Student: A glutamine sits on a loop beside a lysine at this site on ribosomal RNA small subunit methyltransferase J from Shewanella oneidensis. The target's sequence is: MPIPVFFNQQYPTLVDICARWQLVYDANATFELRFESDTLSLHNRDEPKLDGIVVDFVTGAVAHRRKFGGGRGQSIAKAVGLKQGVTPKVVDGTAGLGRDAFVLASLGCTVTMVERHPVVAALLEDGLRRAYQDAEIGDWMRERMQLFHGSSLEALAKLEQGVDVVYLDPMYPHRDKSALVKKEMRVFQTLVGADLDADGLLAPAMALASKRVVVKRPDYAEDLAGVKPSMVIETKKNRFDVYVKSAMK

The starting minibinder, 71 residues long, is: GEEEKAREFEEDLRVYFRYFEAGGDAERFYDEMVMIFLEYRALVRDEEVRRELRRIFRRFYRLMLREIRRR

Co-folded model of the target and the binder:
Amino acid sequence: MPIPVFFNQQYPTLVDICARWQLVYDANATFELRFESDTLSLHNRDEPKLDGIVVDFVTGAVAHRRKFGGGRGQSIAKAVGLKQGVTPKVVDGTAGLGRDAFVLASLGCTVTMVERHPVVAALLEDGLRRAYQDAEIGDWMRERMQLFHGSSLEALAKLEQGVDVVYLDPMYPHRDKSALVKKEMRVFQTLVGADLDADGLLAPAMALASKRVVVKRPDYAEDLAGVKPSMVIETKKNRFDVYVKSAMK
Amino acid sequence: GEEEKAREFEEDLRVYFRYFEAGGDAERFYDEMVMIFLEYRALVRDEEVRRELRRIFRRFYRLMLREIRRR
């Protein structure tokens, strides 16, 4: 089903991107795609003062290096079973804007990002295009990060190779309105909506992963699909629920 | 069987202890010990095997402390 977007039809690059991703011009669409300075961005036309959403792994690489001394990279690495001599093959079943996938790839994992929303996939593709060309990170980005456009169920049907870890970060409706929400996440949440089918992701993920499934949850959330995890790794506002199938070796 | 899991756990800890002996960081080794322990505990239901996992963990913890003192 084509997704309506607004874009400047005089820009051949935008016309080509929209055609490739089956995005249909609609003068009344809420969301607009722009292509400026070699970069695709998404804007909510109802909130024109908000900055557009860009997937930017190149600037993220710099920010990630600065934050790697903190706790985020350590916790997700523990959750996926990354350790000396072991760099898991990961499917990110709910890739979104690719931030967790990028952290995992920067740590040495190979990551296939799964994204079903064609606008989000277009943003991810554009971000990967620029990252693959970057002199600093391009070599390992090409080796380690790939995009699959489709649902997690479609990915599981087509990704029959041994995958060590399936990583899930499904969107969860917040109970606490005071929770920290960045402007770009608000635009993203409006575009994508809450994933009310999140519980259905667990069983296929368990079937695909040979060693473990990792689910990122807000600290207040119930267990995905009501299934108790094997172990839990807590952070300040989130946790990683880990479902162990075999040892990481 | 589950008894085999205790042997596998010990073999895994030996790999990471050797990295530590070769000049690796003690905090990193301890973190790895804990994560490997929790993984194997999740794979084992038998309480006798779980007690063996704890004995092995404690043994490597003491080896770690001895190595720290030697440095």

Tutor: Every structure and binding outcome here is computed, not measured.

Student: Does the binder's E32→D variant lose predicted affinity?

Tutor: Yes, a great deal. E32, on helix 2, only grazes the target's loop residues K83 and Q84, yet shortening it by one carbon leaves no reliable pose. Such light contacts don't explain the loss.

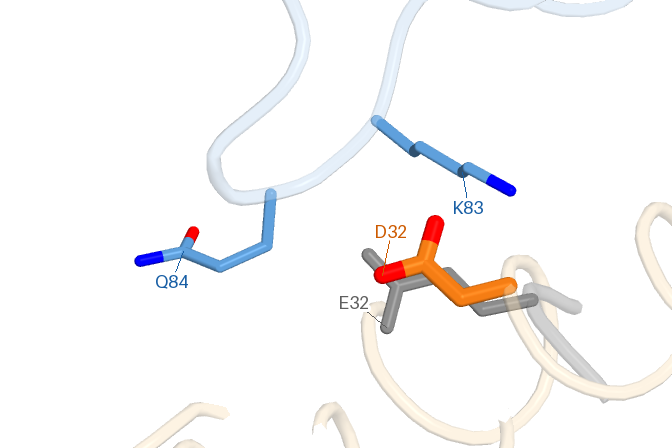
E32→D beside target K83 and Q84, with the old side chain gray, the new one orange and target residues blue. In every panel, a dashed line is a polar contact in that particular model; the text follows the consensus of the predictions, so the two can differ.

Student: Does R28→E lose or gain affinity against the starting design?

Tutor: Neither, by prediction. On helix 2, R28 rests against target Q84. Glutamate instead forms a salt bridge with target R72, while binder L38 settles against target M231. The trade seems even, and the swap isn't kept.

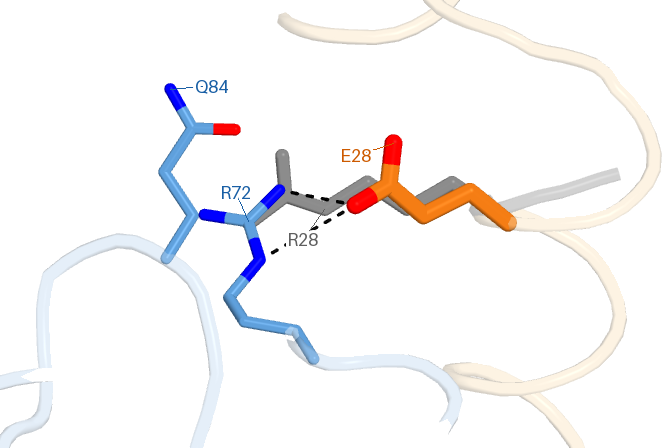
R28→E with target R72 and Q84.

Student: Does Y16→T + A26→G + R70→E make a weaker binder?

Tutor: No, a stronger one as modelled, and this candidate becomes the running best. Y16, on helix 1, lies against target K83 and Q84 and hydrogen-bonds to the Q84 backbone. Threonine gives that up, but binder E32 now packs against both residues, and binder Y19 reaches target G85. Removing the bulky ring may let the loop settle closer. Positions 26 and 70 make no lasting contact before or after, but no single swap can take the credit.

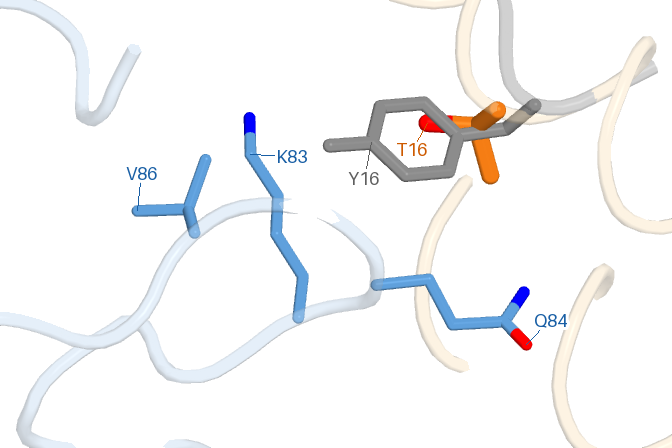
Y16→T with target K83, Q84 and V86.

Student: Would you expect R28→E + M35→L + I36→Y + Y40→W to loosen the hold?

Tutor: Yes, the predicted hold loosens sharply, and the binder's placement becomes uncertain. In the running best, R28 meets target Q84, M35 lies across target K78, M231 and I233, I36 touches target K83, and Y40 covers target A247. Branched leucine or the larger rings may fit this face poorly, though their effects can't be separated.

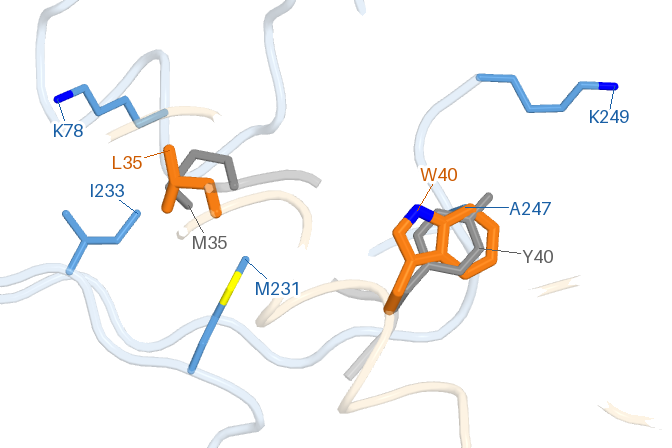
M35→L and Y40→W with target K78, M231, I233, A247 and K249.

Student: Is complex formation favoured or disfavoured by R28→E alone on this running best?

Tutor: Neither, in the prediction, so it isn't kept. Packing against target Q84 gives way to a hydrogen bond with it and a salt bridge to target R72. Meanwhile target K249 switches its salt bridge from binder E8 to D12 and hydrogen-bonds to binder Y40. New polar contacts needn't bring a net gain.

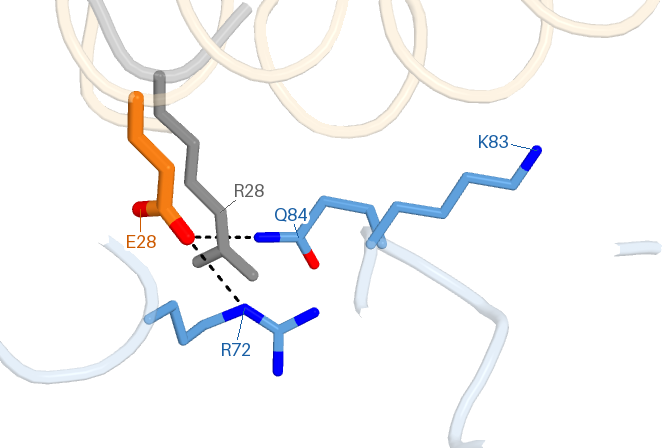
R28→E with target R72, K83 and Q84.

Student: How does predicted affinity change with Y19→N?

Tutor: It falls. The tyrosine on helix 1 lies over target Q84 and G85. Asparagine still touches Q84 and hydrogen-bonds to its backbone, but loses G85. A larger, less polar surface probably serves better here than that bond.

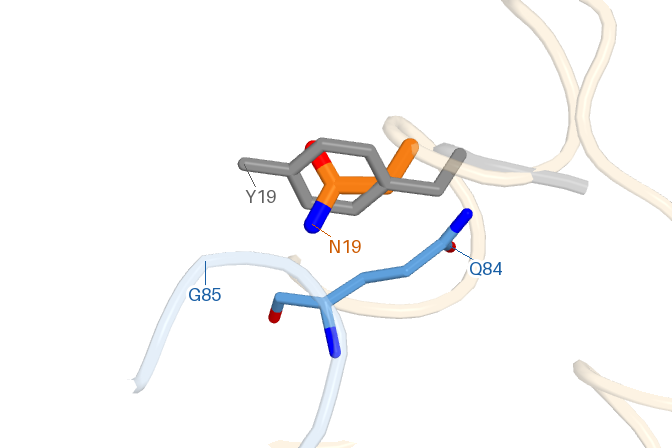
Y19→N with target Q84 and G85.

Student: Does the E8→K + Y19→S + I36→D + E39→Q candidate lose affinity?

Tutor: Yes, the computed loss is large, with no dependable pose. Binder E8 pairs with target K249, and binder E39 pairs with target R212 while touching A247 and M248 and hydrogen-bonding to the latter's backbone. Reversing one charge and neutralizing the other plausibly breaks those pairings. The side chains that pack along the target's K83 to G85 stretch also turn small and polar, so the cause may be shared.

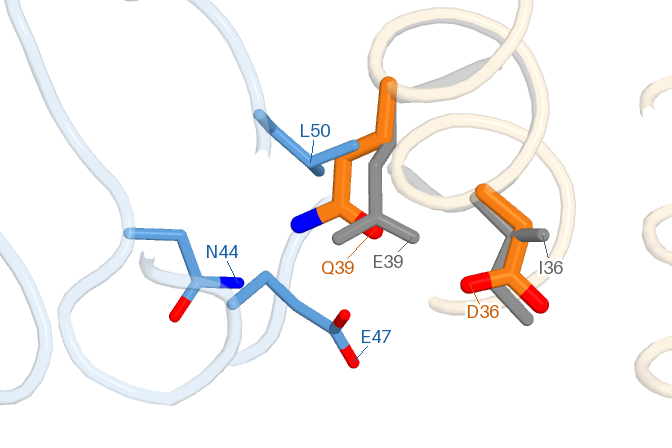
E39→Q and I36→D, with the old binder laid onto the new pose, near target N44, E47 and L50.

Student: Does V15→K + Y19→I + E32→D + I36→T lose or gain affinity?

Tutor: It gains predicted affinity and becomes the running best. T36 hydrogen-bonds to target K83, where isoleucine only packed. D32 keeps the glutamate's contact with K83 and its bond to the target's Q84 backbone, and trades packing against Q84 for another hydrogen bond. I19 still touches Q84 but not target G85, and position 15 has no steady contact either way.

E32→D hurts the starting design, so its effect appears to depend on its neighbours. Perhaps the smaller side chains at 16 and 36 let a short acid reach the loop, but no candidate isolates that.

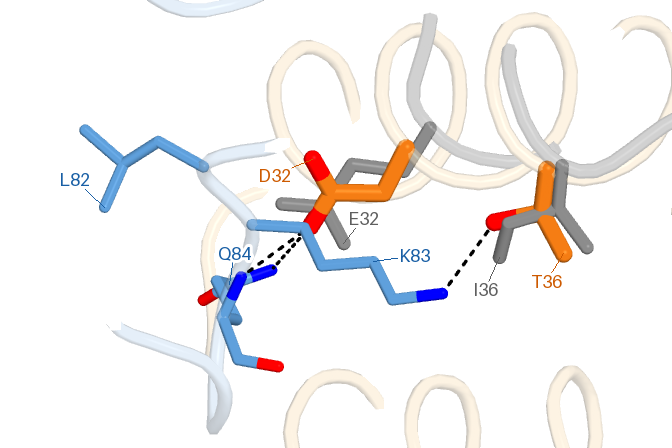
E32→D and I36→T with target L82, K83 and Q84.

Student: Does D12→Q + A42→F + L43→H weaken binding?

Tutor: Yes, predicted binding is far weaker, and no convincing complex forms. Binder L43 nestles against target V244, S246 and A247, a patch that polar histidine may suit poorly. Binder A42 just brushes target S230, where phenylalanine might not fit, and binder D12 skims target K83 and K249. Any of these swaps could contribute.

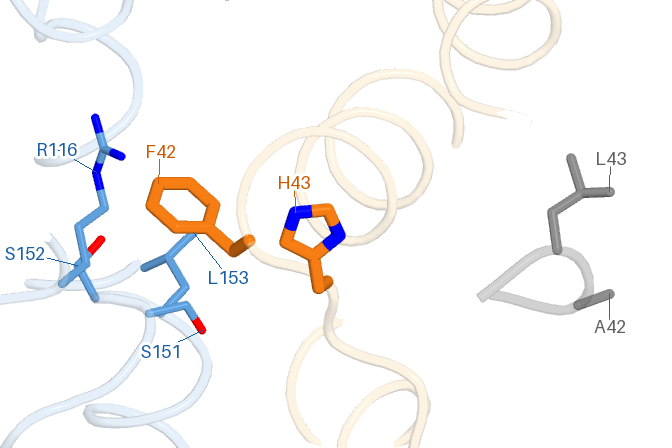
A42→F and L43→H, with the old binder laid onto the new pose, near target R116, S151, S152 and L153.

Student: Would you expect R28→E to loosen the present running best's hold?

Tutor: No, the modelled hold is about the same, and arginine stays. Glutamate keeps contact with target Q84 and pairs with target R72, while binder M35 slips off target M231.

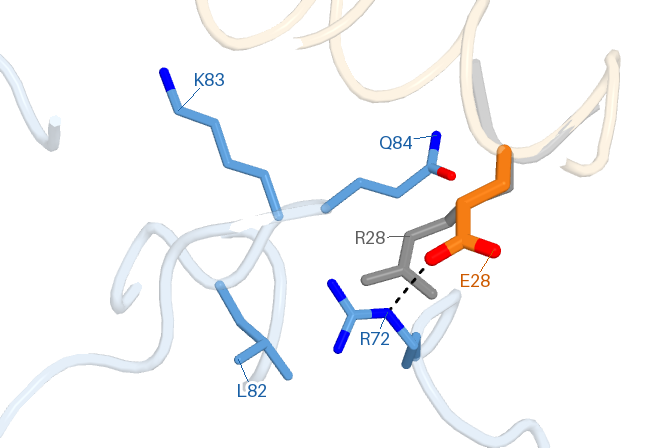
R28→E with target R72, L82, K83 and Q84.

Student: Is complex formation favoured or disfavoured by E8→Q + D32→Q + M35→Q + L38→G?

Tutor: Strongly disfavoured in the prediction, with no trustworthy placement. The swaps remove the charge facing target K249, the aspartate bonded to target Q84, and the methionine spanning target K78, M231 and I233. Binder L38 hardly reaches target M231, but glycine could destabilize helix 2. Which change matters most is unresolved.

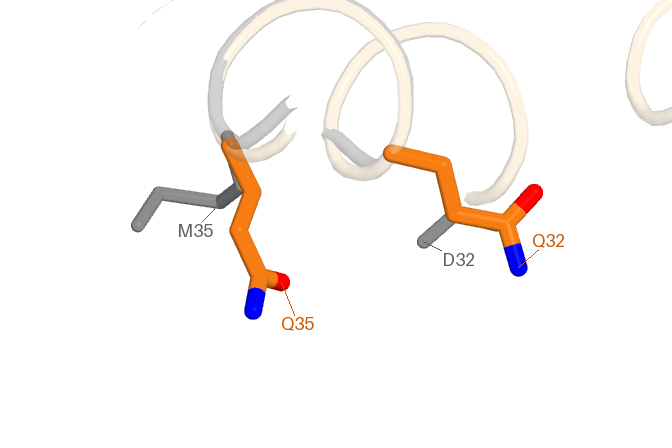
D32→Q and M35→Q, with the old binder laid onto the new pose and no target residue close enough to draw.

Student: What happens to predicted affinity with R28→S?

Tutor: It rises slightly, making this the running best. Arginine leans on target Q84, whereas serine scarcely touches it. That contact seems dispensable, though losing it doesn't explain the gain.

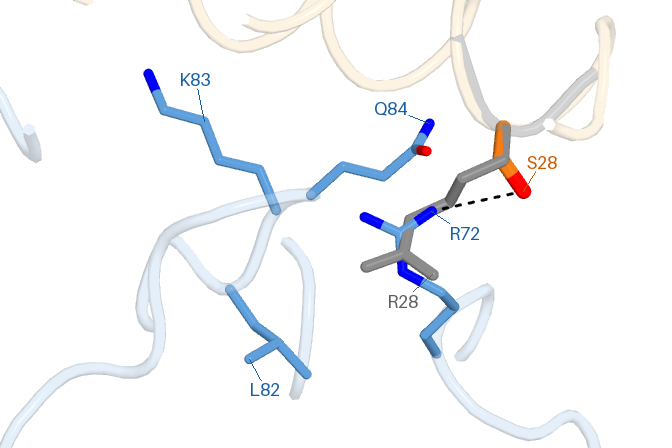
R28→S with target R72, L82, K83 and Q84.

Student: Does the D12→Q + D31→W + L38→M + Y40→E candidate lose affinity?

Tutor: Yes, predicted affinity drops steeply, and the pose is unreliable. In the running best, D12 forms a salt bridge with target K83, and D31 with K78 on a target helix. Both acids disappear, and a charge replaces the ring against target A247. Those losses are likelier causes than altering L38's faint contact with target M231, but that is inference.

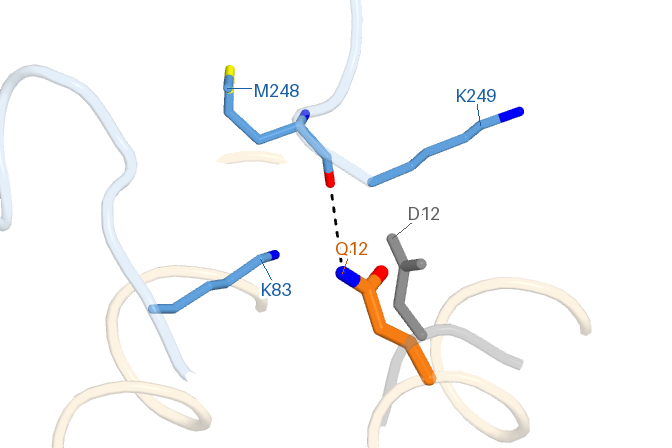
D12→Q with target K83, M248 and K249.

Student: Does D12→L alone lose or gain affinity?

Tutor: It loses predicted affinity. The salt bridge to target K83 goes, and leucine only skims that lysine and target M248. This suggests that the charge is useful here and a greasy side chain can't replace it.

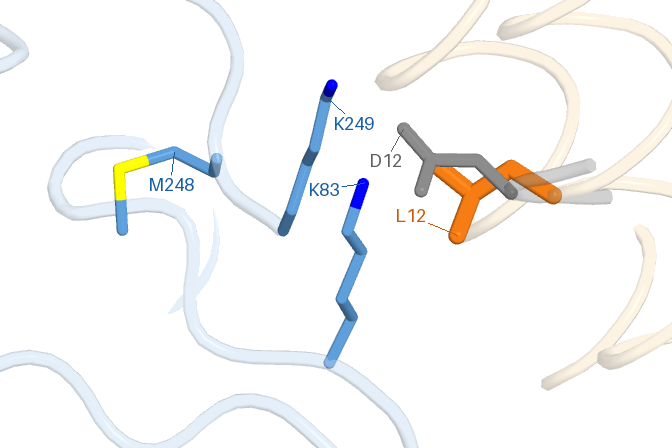
D12→L with target K83, M248 and K249.

Student: Does I19→Y make a weaker binder?

Tutor: No, computed binding is essentially unchanged, so isoleucine stays. Both residues lie against target Q84, and tyrosine also reaches target G85. Given asparagine's poorer result, nonpolar bulk against Q84 seems to matter more than reaching G85.

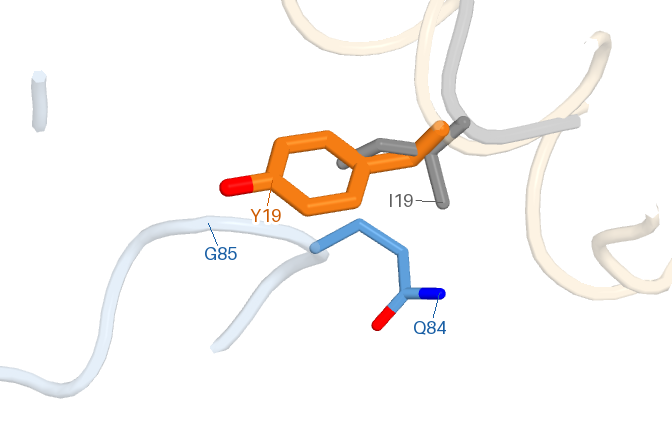
I19→Y with target Q84 and G85.

Student: Would you expect R50→Y to loosen the hold?

Tutor: No, the expected hold is much the same, and the swap isn't kept. Position 50, on helix 3, has no stable target contact with either side chain. Binder E8 gains packing against target K249, and binder A42 against target V244, without evident benefit.

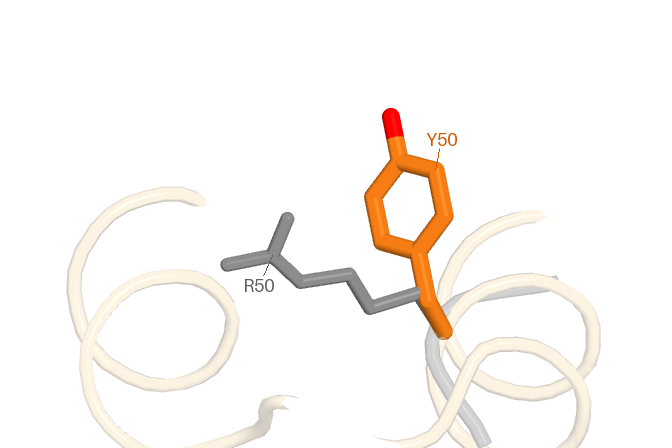
R50→Y, with no target residue close enough to draw.

Student: Which design is best overall?

Tutor: The one carrying Y16→T + A26→G + R70→E, then V15→K + Y19→I + E32→D + I36→T, then R28→S. Its predicted binding is far better than the starting design's, though confidence in its interface is moderate. Its sequence is: GEEEKAREFEEDLRKTFRIFEAGGDGESFYDDMVMTFLEYRALVRDEEVRRELRRIFRRFYRLMLREIRER

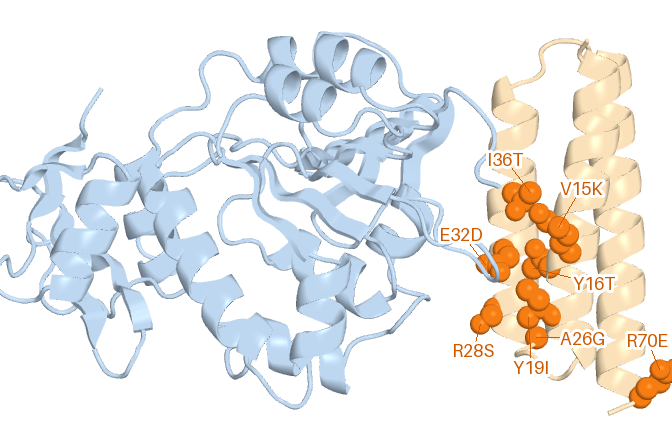
The final complex, with the target pale blue, the binder pale orange and side chains that differ from the start as orange spheres.

Student: So what does this target want from a binder?

Tutor: The predictions favour acids facing the target's basic residues: binder E8 at K249, D12 at K83, D31 at K78 and E39 at R212. Of these, only D12 is probed by a lone swap.

Along the target's K83 and Q84 loop, they favour isoleucine or tyrosine at binder position 19, and the short hydrogen-bonding pair D32 and T36 in a design with a small residue at 16. Serine at 28 helps slightly, while a salt bridge from there to target R72 brings no clear gain.

Helix 2 also supplies the nonpolar packing, with M35 against target M231 and I233, Y40 against target A247, and L43 against target V244 and A247.

The predictions argue against leucine at 12, asparagine at 19, and shortening E32 in its original surroundings. They also disfavour combined swaps that strip those acids or replace M35, Y40 or L43, though each swap's share of the loss is unknown.